# Substitutions in a minibinder for elongation factor P

Target: elongation factor P (EF-P), from Mycoplasmopsis.

Target sequence: MNYLYSDGENIVLMDNETYEQVEIPVKNVEWEMNFLKEGMEVQIRKYQEEVLDVELSPNVELVVEQAPDAVKGNTTTNPQKKVILETGFEVETPMFIKEGEAIIVSTETGKYVGKGSK

Starting binder, the first reference: SILPEGLRELIREVMDRGLSGEEAIRFFFRRWRDYVRTPEFKRWLERVKEEGEAEAVRRRLNFIFDSFLREARKGRGPEEFRNFLRSLLDRINQ

Predicted starting complex, target first:
């Protein structure tokens, strides 16, 4: 299934073979929406023929949309800053991460895993 | 073009109505939902599979849908979005 869009009440997915659309209530996928980018391929989870939510890859690559400048006077061994991803999700990253860079985030923990390849 | 005729018609309808942004997205994909349930679309899809073109069509459709969504969410005005849609139609006709 490919993620198409959200209308605020549901997310809309499309089957890659039949092109049928499936709607899932936003309330069922609030956590997952932090990692969903348009066109992303996802799997749906069903229980007794009912669509419940989506299953994401353990890690996803997302672009940093907003990042502050490095914090002056911060002297910790691995200083962190808060950035906003293209999905609106806030995550802590190393100071060297800049706006427009791709990073890898764990969909299980919501934490920074590493710098993306793009 | 191996793409379904209803796709071109749908894109033209978005242009003719002057839609952009979120309104264009909802209109387009609601009409697409209805179109894929038609006998016309189902016959086209079966022909594509028989001809071995299913993967090529899937890649082109995904590119078109991803491009449409990405451009619509940029928040550009109706005229700039209309110009995009015209270029998208040109790609469909190739």
């Amino acid at each position: 299934m490919n993620y198409l869009y959200s209308d605020g009440e549901n997310i809309v997915l499309m089957d890659n073979e039949t092109y049928e659309q499936v709607e899932i209530p936003v309330k069922n996928v609030e956590w997952e929406m932090n990692f969903l980018k348009e066109g992303m391929e996802v799997q749906i989870r069903k229980y007794q023929e009912e669509v419940l939510d989506v299953e994401l890859s353990p890690n996803v690559e997302l672009v940093v949309e907003q990042a502050p400048d490095a914090v002056k006077g911060n002297t910790t061994t691995n200083p962190q800053k808060k950035v906003i991803l293209e999905t609106g999700f806030e995550v802590e990253t190393p100071m060297f991460i800049k706006e427009g860079e791709a990073i890898i985030v764990s969909t299980e923990t919501g934490k920074y895993v590493g710098k993306g390849s793009k | 073009s191996i793409l379904p005729e209803g796709l071109r018609e749908l894109i033209r309808e978005v242009m003719d109505r002057g839609l952009s942004g979120e309104e264009a997205i909802r209109f387009f994909f609601r009409r697409w939902r209805d179109y894929v349930r038609t006998p016309e679309f189902k016959r086209w899809l079966e022909r594509v599979k028989e001809e071995g073109e299913a993967e090529a069509v899937r890649r082109r459709l995904n590119f078109i849908f991803d491009s449409f969504l990405r451009e619509a969410r940029k928040g550009r005005g109706p005229e700039e979005f209309r110009n995009f849609l015209r270029s998208l139609l040109d790609r469909i006709n190739q």

Structures and outcomes here are computed, not measured: each call on binding is a prediction that rests on scoring a modelled interface.

## Trial 1: phenylalanine 29 to methionine, arginine 33 to phenylalanine, phenylalanine 65 to tyrosine, leucine 69 to phenylalanine

With Met29, Phe33, Tyr65 and Phe69 in place together, the binder is predicted to strongly destabilize the complex, and the reference stays. In the reference, Phe29 on helix 2 lies against the target's Leu4 and Tyr5, and its backbone hydrogen-bonds to Gln21. Arg33 only grazes the target's Gln21 and Glu23. On helix 4, Phe65 covers Met14 and Leu69 covers Leu4. The variant gives no reliable model, so its new contacts are unknown. One possible reason is that Phe33 sets a purely hydrophobic ring beside polar neighbors.

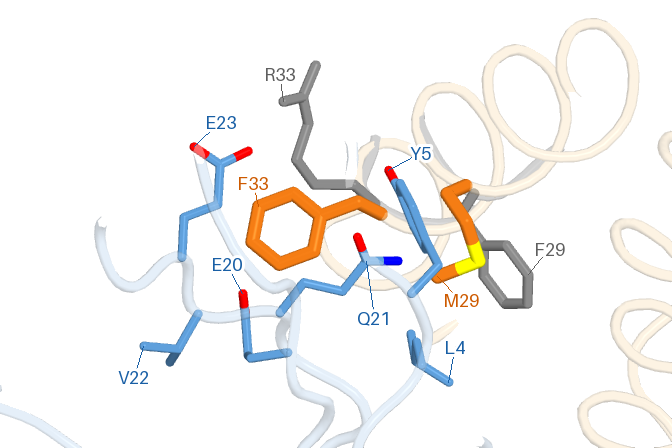
Phenylalanine 29 to methionine and arginine 33 to phenylalanine, with the variant laid onto the earlier design's pose: old side chains gray, new ones orange, and target residues, including Leu4, Tyr5 and Gln21, blue. These views use one predicted model apiece and draw its polar contacts as dashes; the discussion ignores those that don't recur across predictions.

## Trial 2: arginine 37 to tyrosine, phenylalanine 41 to threonine

Tyr37 and Thr41 are jointly predicted to strongly destabilize the complex; the reference is unchanged. Arg37, on helix 2, forms a salt bridge with the target's Glu20, while Phe41, on helix 3, rests on the target's Tyr19. No trustworthy pose exists for the variant. Perhaps threonine, small and partly polar, is a poor substitute for a phenylalanine ring against Tyr19.

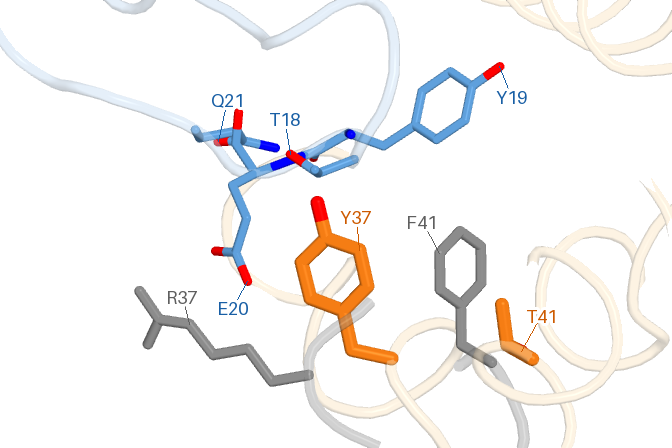
Arginine 37 to tyrosine and phenylalanine 41 to threonine near the target's Tyr19 and Glu20, with the variant laid onto the earlier design's pose.

## Trial 3: arginine 58 to tyrosine, asparagine 62 to glutamine, phenylalanine 65 to valine, arginine 73 to glutamate

This set, Tyr58, Gln62, Val65 and Glu73, is predicted to strongly destabilize the complex, so it is not carried forward. All four positions are on helix 4. In the reference, Arg58 sits against the target's Asn16, Asn62 hydrogen-bonds to Asn2, Phe65 covers Met14, and Arg73 pairs with Glu38 in a salt bridge. The variant's contacts cannot be read with confidence. Val65 is smaller than phenylalanine and probably covers less of Met14, though the trial cannot separate the four effects.

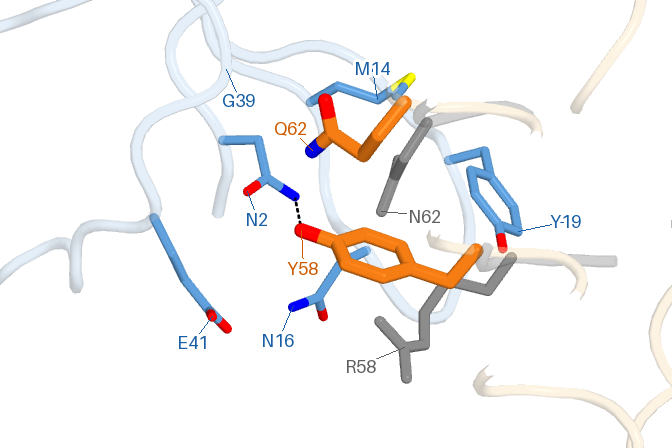
Arginine 58 to tyrosine and asparagine 62 to glutamine, with the target's Asn2, Asn16 and Gly39 among the residues drawn.

## Trial 4: tryptophan 32 to tyrosine, valine 36 to aspartate

Tyr32 plus Asp36 is predicted to strongly destabilize the complex, and the reference stands. Both positions are on helix 2: Trp32 lies on the target's Tyr19, and Val36 touches Tyr19 and Glu20. The model of the variant is too uncertain to show what replaces these contacts. A likely problem is Asp36, which brings a negative charge to a hydrophobic contact that also borders the acidic Glu20.

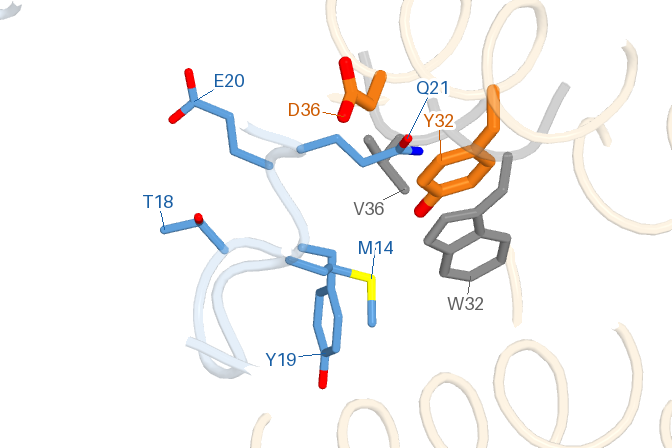
Valine 36 to aspartate and tryptophan 32 to tyrosine near the target's Tyr19 and Glu20.

## Trial 5: arginine 33 to tyrosine, arginine 37 to glutamate, aspartate 66 to glutamate, arginine 73 to glutamate

Tyr33, Glu37, Glu66 and Glu73 together are predicted to leave the stability of the complex about the same, and the reference is kept. Two salt bridges disappear: Glu37 now faces the target's Glu20, and Glu73 faces Glu38, like charge against like. In exchange, Tyr33 settles on Gln21 and Glu66 on Gly39, where the old side chains made only slight contact. Elsewhere, the binder's Arg26 hydrogen-bonds to the backbone of Asp7, and Leu69 reaches Tyr5. These gains may offset the lost charge pairs.

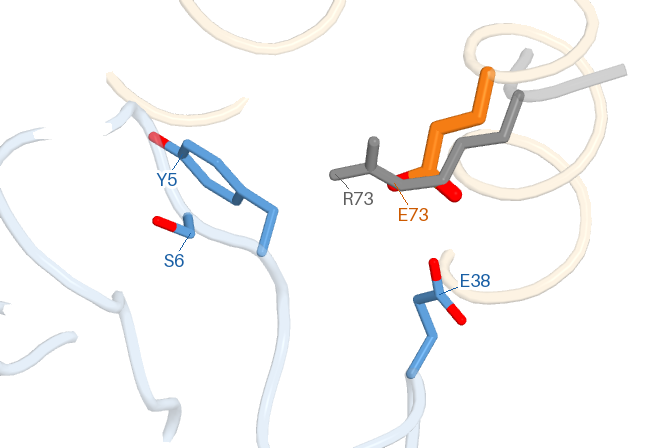
Arginine 73 to glutamate, with the target's Tyr5, Ser6 and Glu38.

## Trial 6: phenylalanine 29 to tryptophan, arginine 33 to valine

Trp29 and Val33 are predicted to destabilize the complex, and the reference remains. The binder also takes a different pose. Trp29 leaves the target's Leu4 and Tyr5, loses the backbone hydrogen bond to Gln21, and lies on Met14 and Tyr19 instead. Val33 makes only glancing contact with Asn2. Tryptophan's larger ring system may not fit where phenylalanine did.

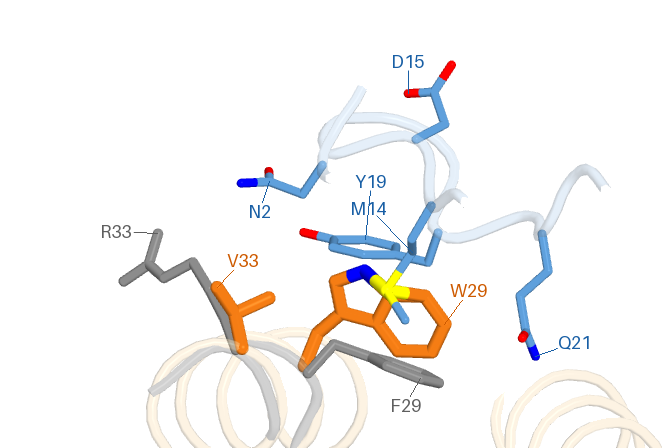
Phenylalanine 29 to tryptophan and arginine 33 to valine, with the old binder laid onto the new pose and the target's Met14, Tyr19 and Gln21 among the residues drawn.

## Trial 7: isoleucine 25 to alanine, valine 36 to proline, arginine 58 to isoleucine, arginine 73 to leucine

Ala25, Pro36, Ile58 and Leu73 are predicted, as a group, to strongly destabilize the complex; nothing is carried forward. The reference has Ile25 on the target's Tyr5, Val36 on Tyr19 and Glu20, Arg58 on Asn16, and Arg73 paired with Glu38. The variant has no dependable pose. Proline lacks the backbone hydrogen that helices normally use, so Pro36 may disturb helix 2.

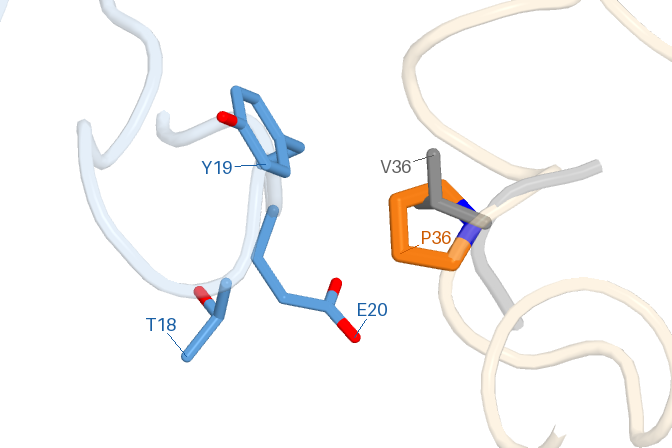
Valine 36 to proline near the target's Thr18, Tyr19 and Glu20, with the variant laid onto the earlier design's pose.

## Trial 8: aspartate 66 to asparagine, isoleucine 92 to valine

Asn66 with Val92 is predicted to stabilize the complex, and this variant becomes the reference. Asp66, on helix 4, skims the target's Gly39; Asn66 still touches it lightly and also reaches the edge of Glu38. Position 92, on helix 5, has no lasting contact with the target before or after. Removing a negative charge near Glu38 probably eases repulsion, although the pair was not tested separately.

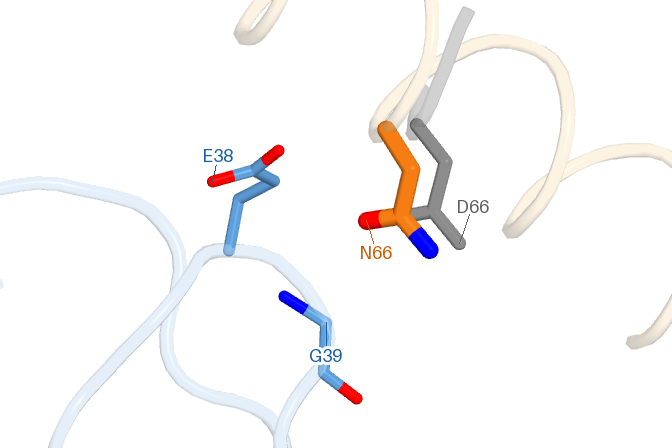
Aspartate 66 to asparagine, with the target's Glu38 and Gly39.

## Trial 9: isoleucine 25 to valine, arginine 33 to lysine, valine 36 to lysine, lysine 49 to phenylalanine

Val25, Lys33, Lys36 and Phe49 in combination are predicted to strongly destabilize the complex, so the reference holds. Ile25 covers the target's Tyr5, Val36 lies along Tyr19 and Glu20, and Arg33 and Lys49 have only marginal contact with Gln21 and Glu17. No confident model shows the new arrangement. Lys36 could in principle attract Glu20, but it also places a charge where a hydrophobic side chain met Tyr19, which may cost more.

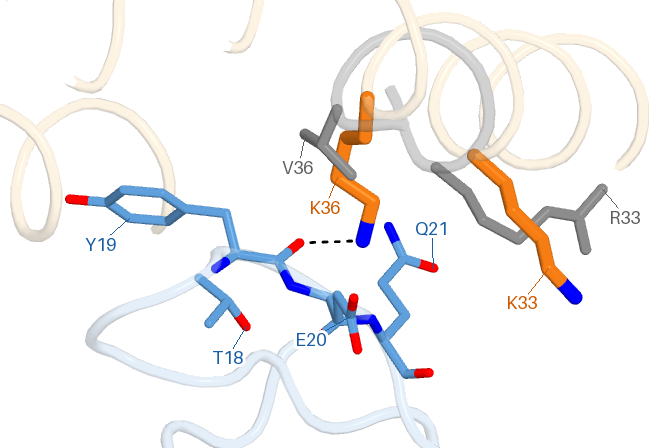
Valine 36 to lysine and arginine 33 to lysine near the target's Tyr19, Glu20 and Gln21.

## Trial 10: lysine 49 to arginine, asparagine 83 to aspartate

Arg49 and Asp83 are predicted to have a neutral effect on the complex, and the reference stays. Arg49, on helix 3, gains a hydrogen bond to the backbone of the target's Glu17, which Lys49 only brushed. Meanwhile, the binder's Leu45 loses its contact with Tyr19. Position 83 does not meet the target in either design. The gain and the loss may roughly cancel.

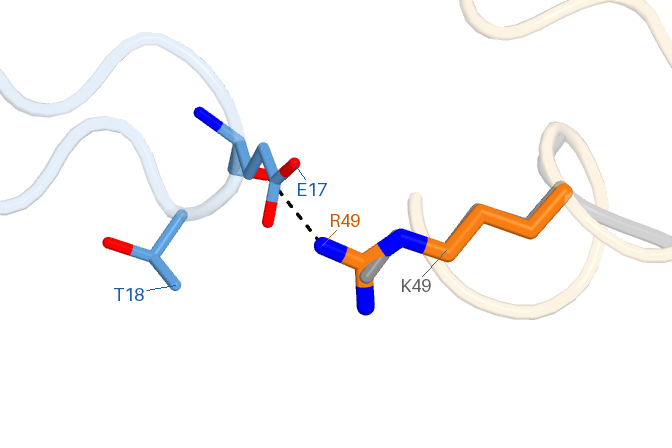
Lysine 49 to arginine, with the target's Glu17 and Thr18.

## Trial 11: phenylalanine 29 to tyrosine, valine 36 to alanine, leucine 45 to arginine, phenylalanine 65 to leucine

The combination of Tyr29, Ala36, Arg45 and Leu65 is predicted to strongly destabilize the complex, and the reference is retained. Tyr29 keeps Phe29's contacts and adds the target's Met14. Ala36, however, hardly meets Tyr19, Arg45 moves from Tyr19 to Thr18, and Leu65 trades Met14 for Tyr19. Trp32 comes off Tyr19, and the Arg37 salt bridge and Asn62 hydrogen bond vanish. The binder's Arg26 and Arg33 gain contact with Tyr5 and Gln21, but Glu22 ends up near the like-charged Glu38. Alanine's small size plausibly explains the weaker contact at position 36.

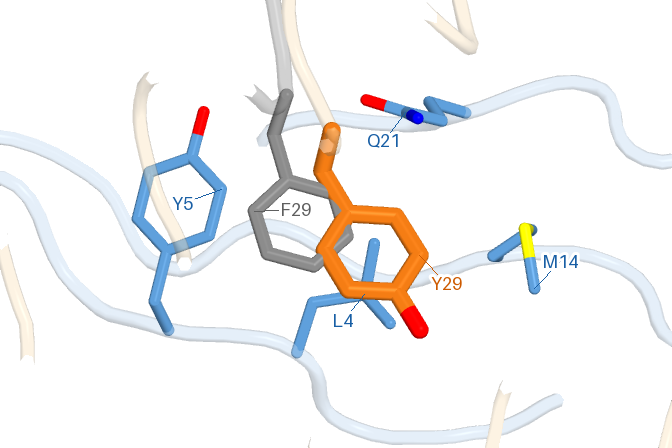
Phenylalanine 29 to tyrosine, with the target's Leu4, Tyr5, Met14 and Gln21.

## Trial 12: isoleucine 25 to arginine, lysine 49 to tyrosine

Arg25 and Tyr49 are predicted neither to stabilize nor to destabilize the complex appreciably; the reference continues. Arg25 still lies on the target's Tyr5, as Ile25 did. Tyr49 hydrogen-bonds to the backbone of Glu17, and the binder's Phe29 and Leu69 add contacts with Gln21 and Tyr5. Arginine's long side chain can probably cover an aromatic ring much as isoleucine does. The contacts do not explain why the additions bring no predicted gain.

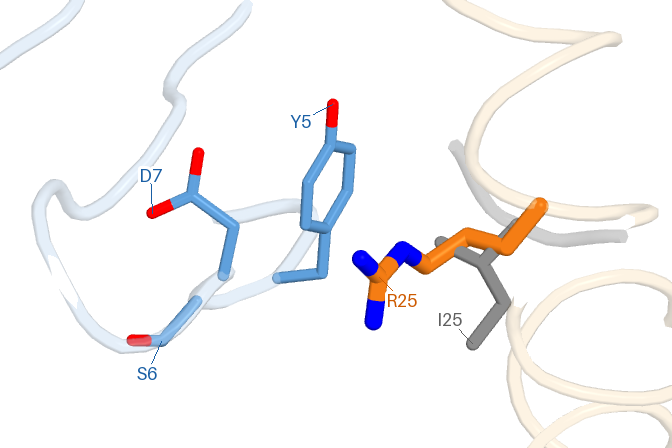
Isoleucine 25 to arginine, with the target's Tyr5, Ser6 and Asp7.

## Trial 13: methionine 15 to leucine, asparagine 66 to aspartate

Leu15 and Asp66 are predicted to destabilize the complex, leaving the reference in place. Position 15, on helix 1, is away from the target in both versions. Asp66 lightly touches Glu38 and Gly39, just as Asn66 does, so the contacts themselves look the same. The restored negative charge near Glu38 is a reasonable suspect, but Leu15 is not ruled out.

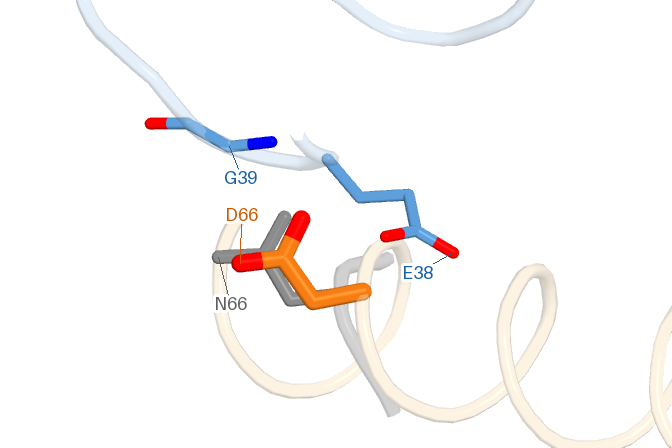
Asparagine 66 to aspartate, with the target's Glu38 and Gly39.

## Trial 14: glutamate 53 to leucine, arginine 58 to proline, leucine 69 to arginine, leucine 89 to alanine

Leu53, Pro58, Arg69 and Ala89 are together predicted to stabilize the complex, and they are carried into a new reference. Leu69 had covered the target's Leu4 and Glu38. Arg69 stays on Glu38, adds a salt bridge to it, and hydrogen-bonds to the backbone of Leu4. Pro58 remains against Asn16, while positions 53 and 89 do not touch the target. Around them, Trp32 shifts from Tyr19 to Met14, Val36 lets go of Glu20 but keeps Tyr19, and Arg33 and Val57 gain Gln21 and Tyr19. Opposite charges at Arg69 and Glu38 likely help, though no single substitution can claim the result.

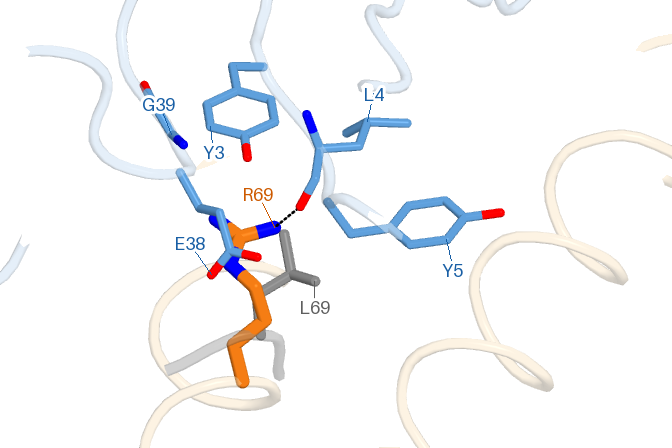
Leucine 69 to arginine, with the target's Leu4, Tyr5, Glu38 and Gly39 among the residues drawn.

## Trial 15: leucine 45 to phenylalanine, phenylalanine 65 to alanine

Phe45 paired with Ala65 is predicted to strongly destabilize the complex, and the reference does not change. Leu45, on helix 3, lies on the target's Tyr19; Phe65 now covers both Leu4 and Met14. The variant's pose is too doubtful to interpret. Alanine is far smaller than phenylalanine and would probably leave those two hydrophobic residues poorly covered.

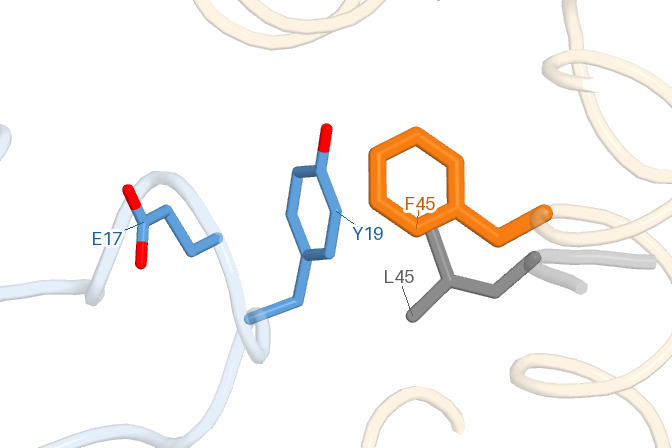
Leucine 45 to phenylalanine, with the target's Glu17 and Tyr19 and the variant laid onto the earlier design's pose.

## Trial 16: isoleucine 25 to valine, arginine 33 to phenylalanine, asparagine 66 to glutamine, arginine 69 to tyrosine

Val25, Phe33, Gln66 and Tyr69 are predicted to strongly destabilize the complex when combined, so the reference persists. At stake are Ile25 on the target's Tyr5, Arg33 on Gln21, the light touch of Asn66 on Glu38 and Gly39, and Arg69's salt bridge with Glu38 and hydrogen bond to the Leu4 backbone. No dependable model shows what survives. Tyrosine carries no positive charge to pair with Glu38, a probable part of the loss.

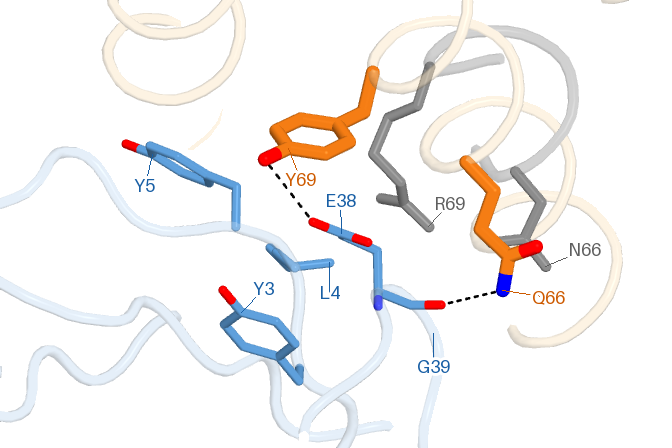
Arginine 69 to tyrosine and asparagine 66 to glutamine, with the target's Leu4, Tyr5, Glu38 and Gly39 among the residues drawn.

## Trial 17: phenylalanine 29 to leucine, phenylalanine 41 to alanine, asparagine 62 to glutamine, asparagine 66 to aspartate

Leu29, Ala41, Gln62 and Asp66 together are predicted to strongly destabilize the complex, and the reference is not replaced. Leu29 preserves Phe29's contacts with the target's Leu4, Tyr5 and Gln21, and Asp66 touches the same residues as Asn66. The visible losses lie elsewhere. Ala41 no longer reaches Tyr19, Gln62 keeps Gly39 but drops its hydrogen bonds to Asn2 and the Gly39 backbone, and Trp32 leaves Met14. Alanine is probably too small to replace phenylalanine at position 41.

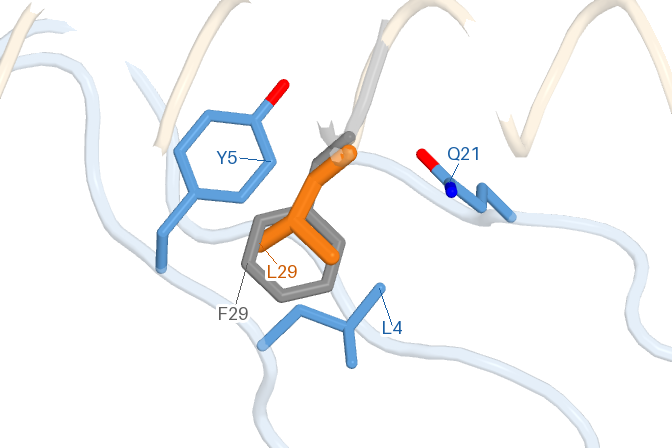
Phenylalanine 29 to leucine, with the target's Leu4, Tyr5 and Gln21.

## The final design

The best design overall is the reference set in trial 14, which also carries Asn66 and Val92 from trial 8. It is predicted to form a far more stable complex than the starting binder.

Final binder: SILPEGLRELIREVMDRGLSGEEAIRFFFRRWRDYVRTPEFKRWLERVKEEGLAEAVPRRLNFIFNSFRREARKGRGPEEFRNFLRSLADRVNQ

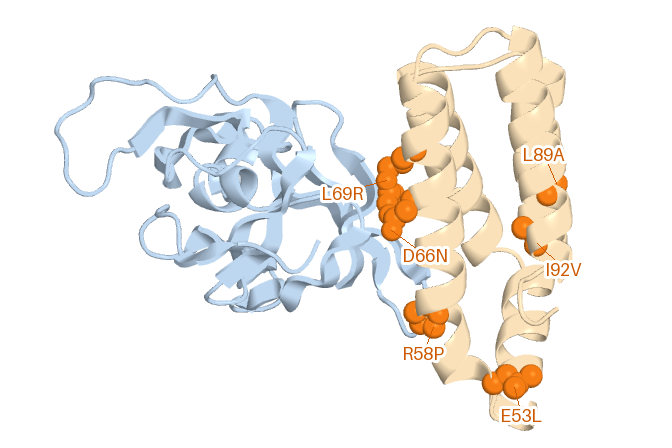
The whole final complex, with the target pale blue, the binder pale orange, and the side chains that differ from the start shown as orange spheres.

## What this target wants from a binder

The predictions favor a hydrophobic core on helices 2, 3 and 4. Phe29 covers the target's Leu4 and Tyr5, Phe65 covers Leu4 and Met14, and Val36, Phe41, Leu45 and Leu61 gather around Tyr19. Every replacement tried at 29, 36, 41, 45 or 65 belongs to a losing combination. Keeping these side chains is therefore the safer choice, although none was tested alone. At position 36, charged residues, proline and alanine all fare badly in company. Position 25 looks more tolerant: arginine still covers Tyr5 in a neutral pair.

Near the target's Glu38, the predictions favor positive or neutral side chains. Asn66 and Arg69 both arrive in winning combinations, whereas returning to Asp66 accompanies losses. Charge is not the whole story, since glutamate at 37, 66 and 73 appears in a neutral set with compensating contacts.

Asn62 is worth keeping for its hydrogen bonds to Asn2 and the Gly39 backbone; glutamine loses them in the one variant where the contacts can be read. Position 49 accepts arginine or tyrosine without a clear predicted gain. Proline is compatible with a better design at 58, but not evidently at 36. Substitutions away from the target, such as those at 53, 89 and 92, travel with improvements, but their own contributions remain unknown.